# A minibinder along the sheet edge of a GCN5 family acetyltransferase

An exposed β-strand poses a particular chemical problem. Its backbone amides and carbonyls can already hydrogen-bond with water, so a binder has to replace those bonds with good geometry while also fitting the side chains around them. In this target, a GCN5 family acetyltransferase from Alphaproteobacteria, such a strand is flanked by a polar loop and by a helix bearing both charged and small nonpolar residues.

The target sequence is: MDLLIGRAAAPDDAYMPIWAPLLAFNQQAVGNAQGEPFALTITAPNDDKVLGGLWALSLWGSFYIGLVVAPEGARGQGLGTQLMAQAQAEAVARGCRSMWLDTYAFQARAFYERLGFSVFGQIDGPPPMFPRVFMQKLLPES

The starting binder, 64 residues long, is: SDDDDYFIITLGMFGPLDIDGNPPDEPALSVRLKADKNGRLTEESEKKIEEYRKEAAELSKKFR

The binder pairs its first strand with the target's Pro37 to Thr43, reaches toward the target's Gln34 with the loop that follows, and lays its helix against the target helix carrying Gln86 and Glu90. All structures and outcomes here are computed predictions, and none was measured. Each step mutates the binder and is compared with the parent sequence, the best design up to that point.

## The helix face and the paired strand

The first step changes Ile49 to His in the binder's helix, and the design ranks lower. Isoleucine rests against the target's Gln86, whereas with histidine the binder cannot be placed reliably. A polar ring may be a poor substitute for the aliphatic contact in this sequence context. The parent sequence stays as it is.

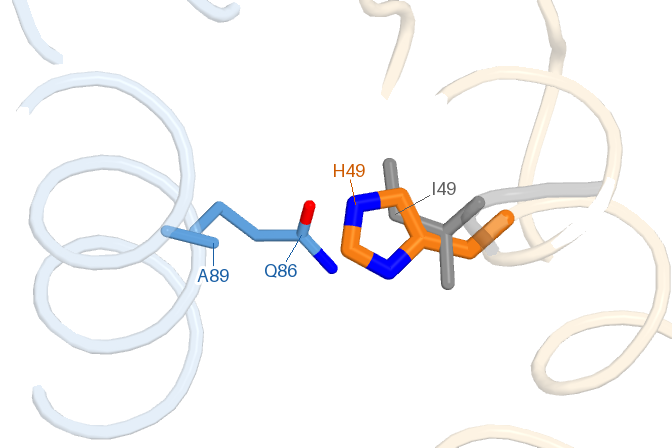
Ile49 to His beside target Gln86 and Ala89, with the old side chain in gray, the new one in orange and target residues in blue. The close-ups each come from a single predicted structure, whose polar contacts are dashed; a bond that most other predictions lack is treated as absent in the text.

Leu11 to Arg, in the binder's strand, lowers predicted affinity. The leucine nestles against the target's Phe38 and Leu40, and the mutant has no dependable docking geometry. The likely cost is that of pushing a charged group into a hydrophobic patch.

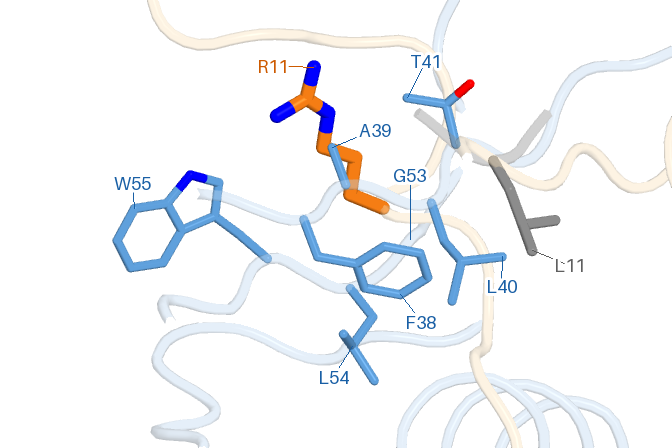
Leu11 to Arg, superimposed on the parent pose, near target Phe38, Leu40 and Trp55.

With Ile9 to Trp, two residues back, the modelled interaction gets weaker. Ile9 shares a face of the strand with Leu11 and also contacts the target's Leu40. The mutant's placement is uncertain, but an indole is plausibly too bulky for this space, however hydrophobic it is.

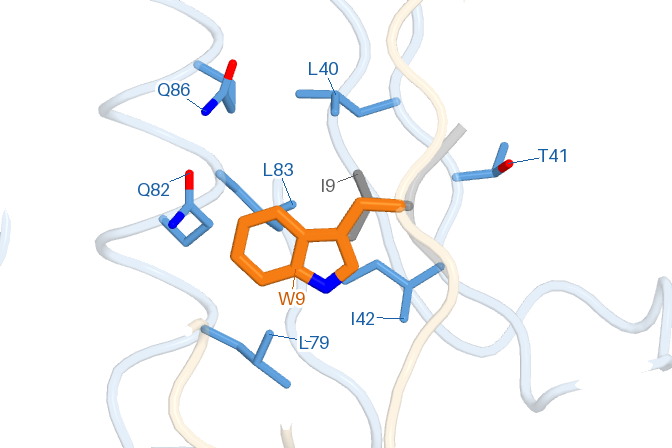
Ile9 to Trp, overlaid on the parent pose, among target Leu40, Ile42, Leu79 and Leu83.

Gly12 to Tyr, in the same strand, is predicted to stabilize the complex. Glycine offers only a backbone hydrogen bond to the target's Ala39. Tyrosine keeps that bond and lays its side chain over the target's Ala39 and Thr41. The added packing probably helps, as may tyrosine's greater preference for β structure. Tyr12 enters the parent sequence.

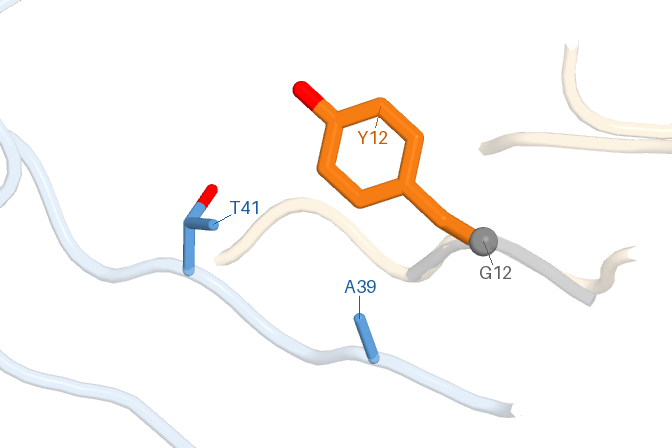
Gly12 to Tyr with target Ala39 and Thr41.

## Along the target helix

The next step combines Arg53 to Met with Phe63 to Asn, both in the binder's helix, and ranks far lower. In the parent, Arg53 hydrogen-bonds to the target's Gln86, contacts its Ala89 and forms a salt bridge with its Glu90, while Phe63 leans on the target's Glu36. The double mutant finds no convincing position. Losing the charge or the aromatic ring could be responsible, and the two cannot be separated here.

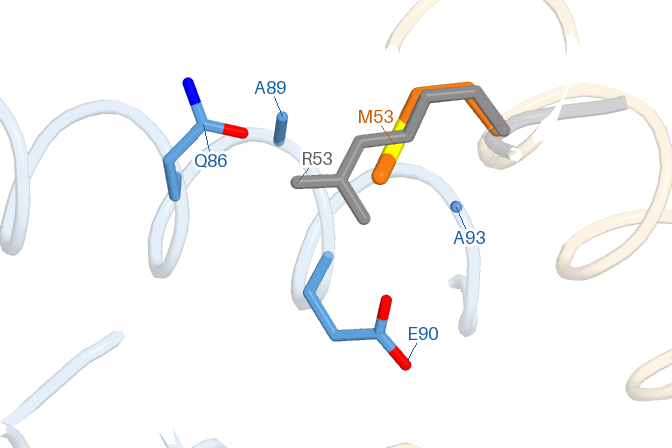
Arg53 to Met facing target Gln86, Ala89, Glu90 and Ala93.

The modelled interface deteriorates sharply with Leu41 to Asn, in the loop before the binder's helix. Leucine lies against the target's Gln82, and with asparagine no reliable complex emerges. The shorter, polar side chain presumably gives up packing that helps to seat this loop.

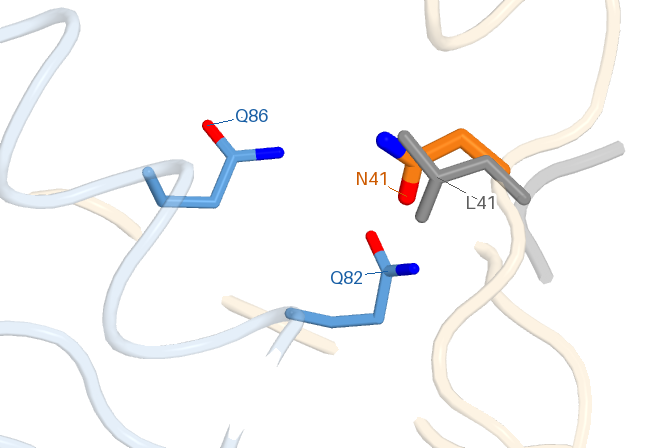
Leu41 to Asn next to target Gln82 and Gln86.

In the same loop, Asn38 to Arg gives higher predicted affinity. Asparagine only grazes the target's Gln77, Gly78 and Leu79, whereas Arg38 makes a backbone-to-backbone hydrogen bond with that leucine. Elsewhere, the binder's Ile19 regains a contact with the target's Leu23. Since the new bond uses the main chain, the benefit may come from how the loop sits more than from the charge. Arg38 is carried forward.

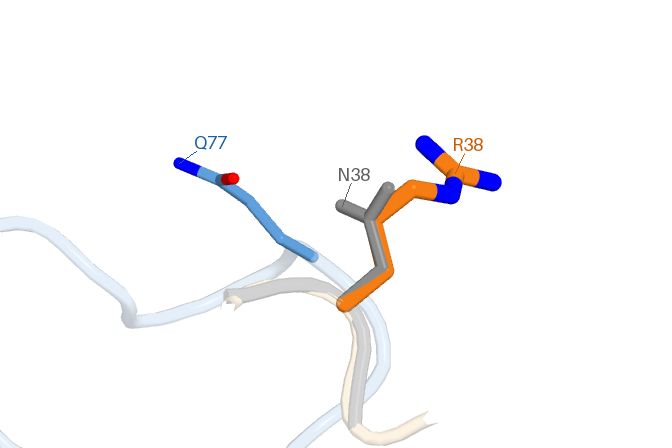
Asn38 to Arg with target Gln77.

## The margins of the interface

Ile8 to Phe, near the start of the binder's strand, leaves the ranking about the same. The backbone hydrogen bond to the target's Thr43 survives, and the ring adds a contact with the target's Pro45. That extra surface brings no evident benefit, and the parent keeps isoleucine.

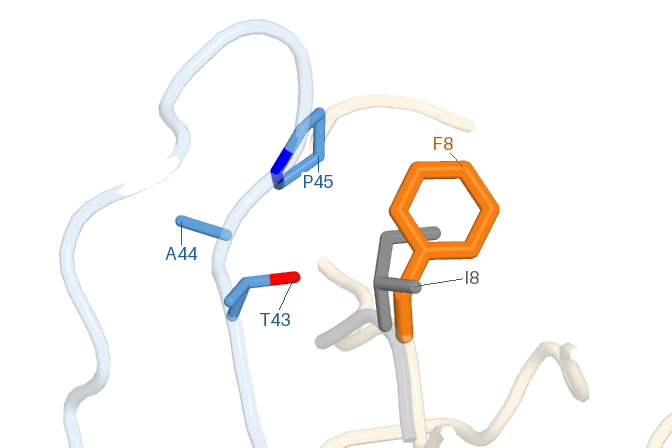
Ile8 to Phe alongside target Thr43, Ala44 and Pro45.

Trimming Ile19 to Ala, in the loop after the strand, leaves predicted affinity essentially unchanged. Isoleucine sits against the target's Leu23, while alanine merely brushes it and the target's Gln34. This hydrophobic contact appears to be dispensable, though the mutation is not adopted.

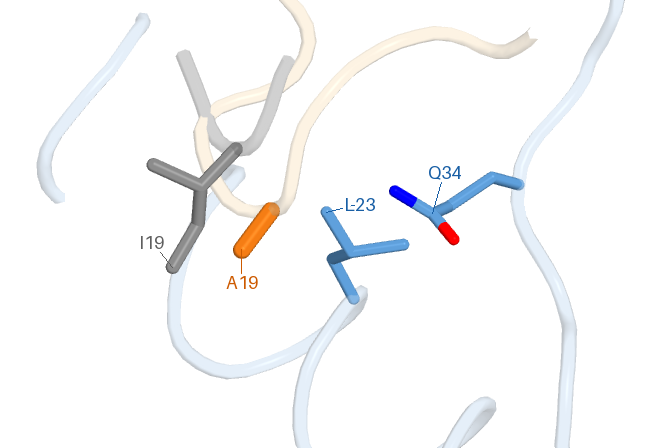
Ile19 to Ala near target Leu23 and Gln34.

At the binder's C-terminus, Arg64 to Val ranks about level with the parent. Arginine hydrogen-bonds to the backbone of the target's Arg94, and valine makes no lasting contact. A bond at a chain end, in competition with water, is probably worth little. Arg64 stays.

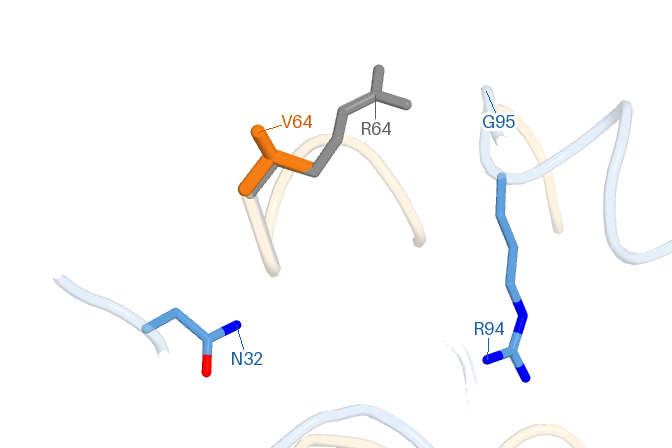
Arg64 to Val with target Asn32, Arg94 and Gly95.

## The strand and its adjoining loop

Phe14 to Ala, at the end of the binder's strand, is predicted to destabilize the complex severely. Phe14 both packs against the target's Pro37 and shares a backbone hydrogen bond with it, and alanine holds neither contact. The binder shifts, so that its Leu11 leaves the target's Phe38 and its Tyr12 stops covering the target's Ala39 and Thr41. The ring seems to anchor the strand well beyond its own position.

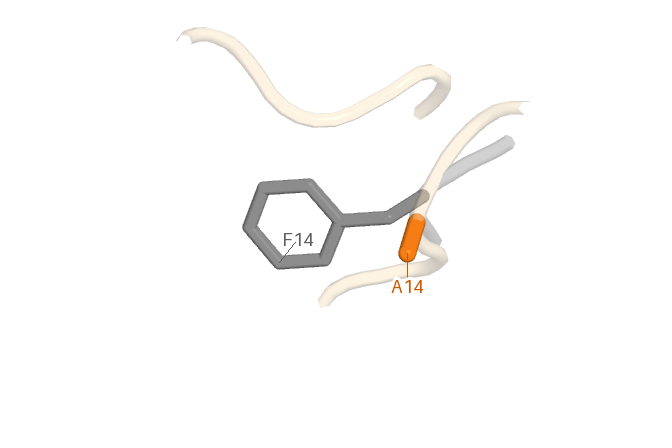
Phe14 to Ala, with the parent binder laid onto the mutant's pose and no target residue near enough to draw.

Changing Ile19 to Lys makes the modelled interaction weaker. Packing against the target's Leu23 gives way to glancing contact with its Ala20, Leu23 and Gln34. The binder's strand also loosens: Ile9 and Leu11 lose contact with the target's Leu40 and Phe38 respectively, and Phe14 loses its hydrogen bond to the target's Pro37. Because alanine is tolerated here, the trouble is more likely the long, charged lysine than the missing isoleucine.

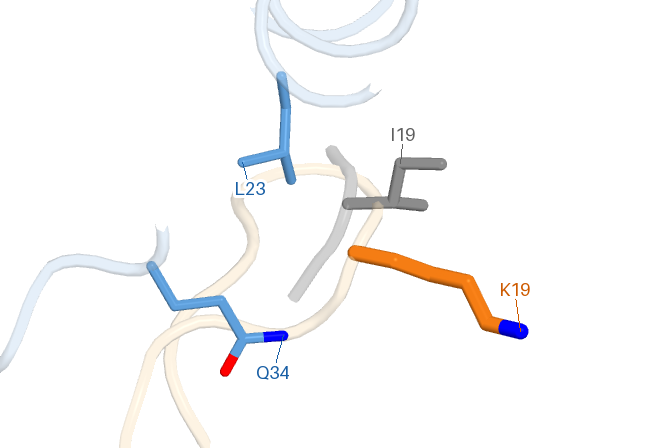
Ile19 to Lys beside target Leu23 and Gln34.

Thr10 to Ile, in the middle of the strand, ranks far lower. The backbone hydrogen bond with the target's Thr41 persists, and the only loss is a distant one, between the backbone of the binder's Phe63 and the target's Asn32. These contacts do not explain so large a drop.

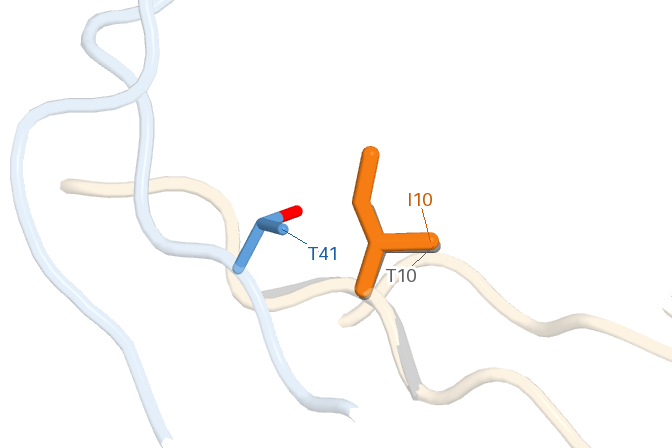
Thr10 to Ile opposite target Thr41.

## The binder's helix and the loop before it

When Gly39 to Val in the loop is paired with Tyr52 to Asn in the helix, predicted affinity is much lower. The parent has hydrogen bonds from the Gly39 backbone to the target's Gln82 and from Tyr52 to the target's Glu90, while the mutant cannot be docked with any certainty. Valine could strain a turn suited to glycine, and asparagine may be too short to reach the glutamate, but neither is tested alone.

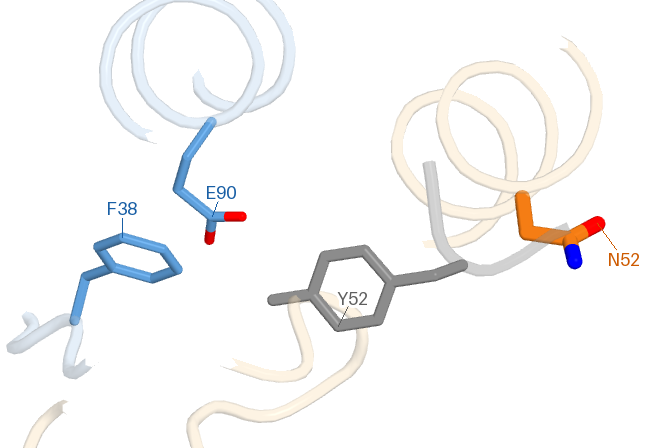
Tyr52 to Asn, superimposed on the parent pose, with target Phe38 and Glu90.

Arg40 to Lys together with Ile49 to His makes the modelled interaction stronger, and both join the parent sequence. Neither residue at loop position 40 holds on to the target, and His49 only skims the target's Gln86 and Ala89 where isoleucine packed against the glutamine. The contacts therefore offer no explanation. Histidine ranks lower in the first step, but it now has Tyr12, Arg38 and Lys40 for company. Its effect may depend on that context, or the lysine may outweigh its cost.

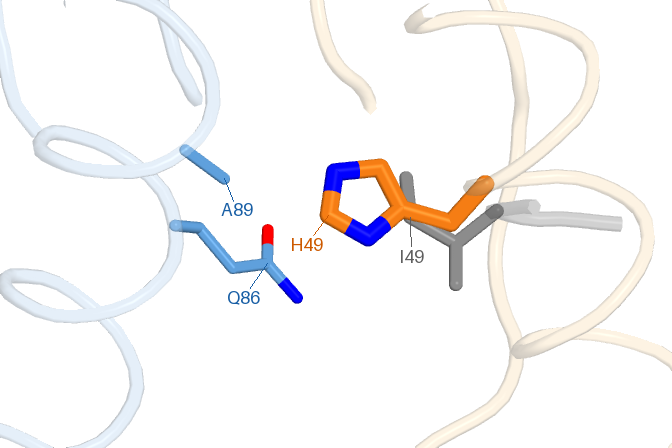
Ile49 to His facing target Gln86 and Ala89.

## The turn out of the strand

With Gly15 to Leu, the modelled interface deteriorates greatly. Glycine lightly touches the target's Gly35, Glu36 and Pro37, and leucine only the proline. The larger change is at the binder's Leu17, which loses its backbone bond to the target's Gly35 and its packing against the target's Pro37 and Leu57, meeting the target's Trp19 instead. Glycine probably permits a backbone conformation that steers Leu17 into place.

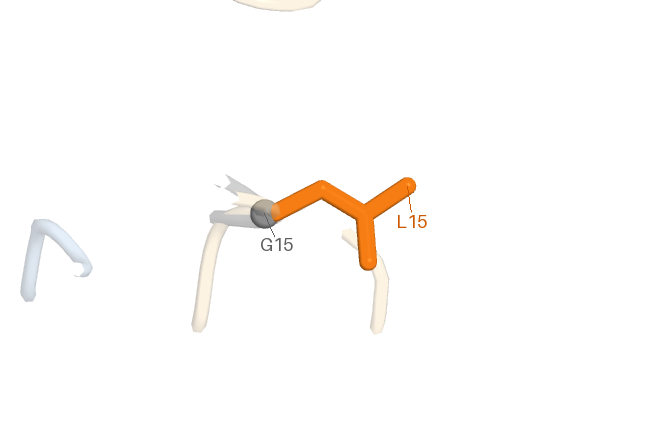
Gly15 to Leu, with no target residue close enough to be shown.

Gly15 to Trp ranks far lower than the parent. The light contacts of glycine give way to a complex with no well-defined arrangement. This fits the same reading, that the turn needs glycine's flexibility or small size, although only bulky replacements are tried.

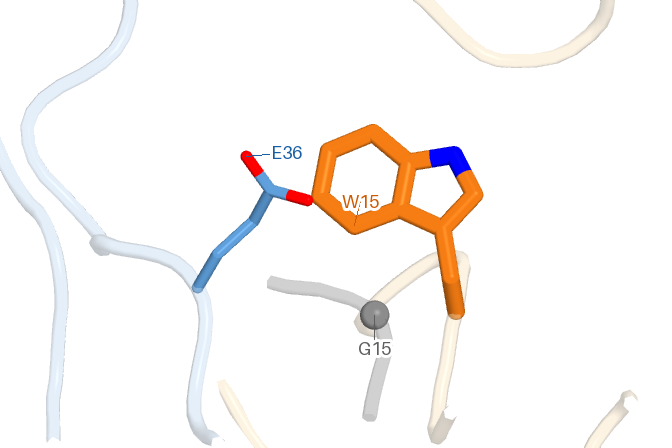
Gly15 to Trp near target Glu36.

One residue along, Pro16 to Gln makes the modelled interaction much weaker. Proline rests on the target's Glu36, and the glutamine variant has no trustworthy placement. The proline ring may both supply packing and stiffen the loop, so a flexible polar chain would be a poor replacement.

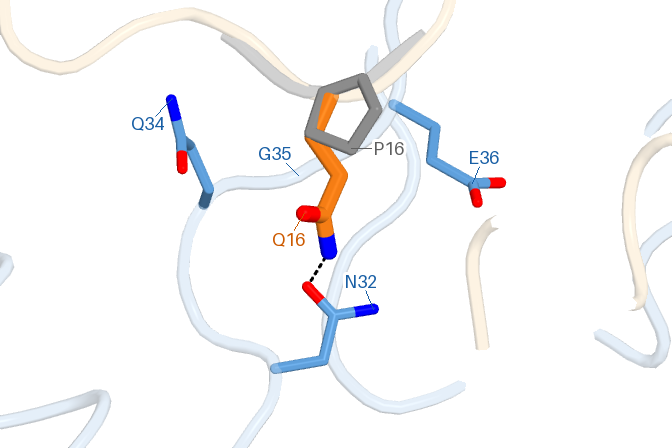
Pro16 to Gln among target Asn32, Gln34, Gly35 and Glu36.

## The whole interface

The best design carries Gly12 to Tyr, Asn38 to Arg, Arg40 to Lys and Ile49 to His. It ranks far higher than the start, and its interface is predicted with confidence.

Its sequence is: SDDDDYFIITLYMFGPLDIDGNPPDEPALSVRLKADKRGKLTEESEKKHEEYRKEAAELSKKFR

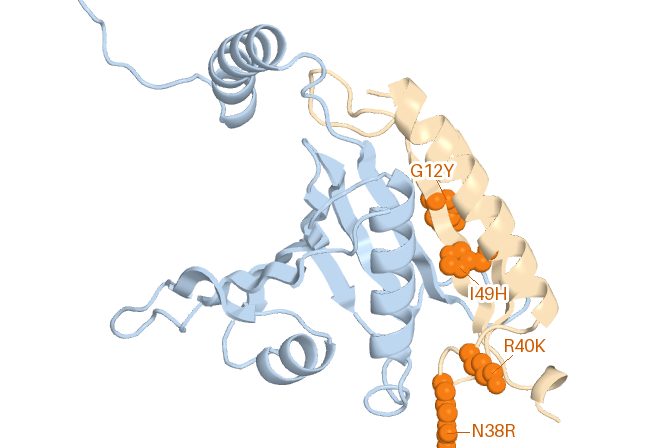
The whole final complex, with the target in pale blue, the binder in pale orange and the side chains that differ from the start as orange spheres.

Above all, the predictions favor a binder strand paired with the target's Pro37, Ala39, Thr41 and Thr43 and supported by well-fitted side chains. On the binder, that means aliphatic Ile9 and Leu11, aromatic Tyr12 and Phe14, and threonine at position 10. Extra bulk at 9, charge at 11, isoleucine at 10 and truncation at 14 all lower predicted affinity. The binder's Phe7 occupies a hydrophobic patch around the target's Ile42, Leu51 and Leu79, though its contribution is untested.

Beyond the strand, the models favor keeping the binder's Gly15 and Pro16, which appear to present Leu17 to the target. In the loop before the binder's helix they prefer Arg38 and a hydrophobic Leu41, although neither keeps a steady target contact in the final model. The binder's Tyr52 and Arg53, facing the target's Glu90 and Ala89, are best retained along with its Gly39 and Phe63, with the caution that this evidence comes from paired mutations, as does the support for Lys40 and His49. There is more latitude at binder positions 8, 19 and 64, but the predictions argue against lysine at 19.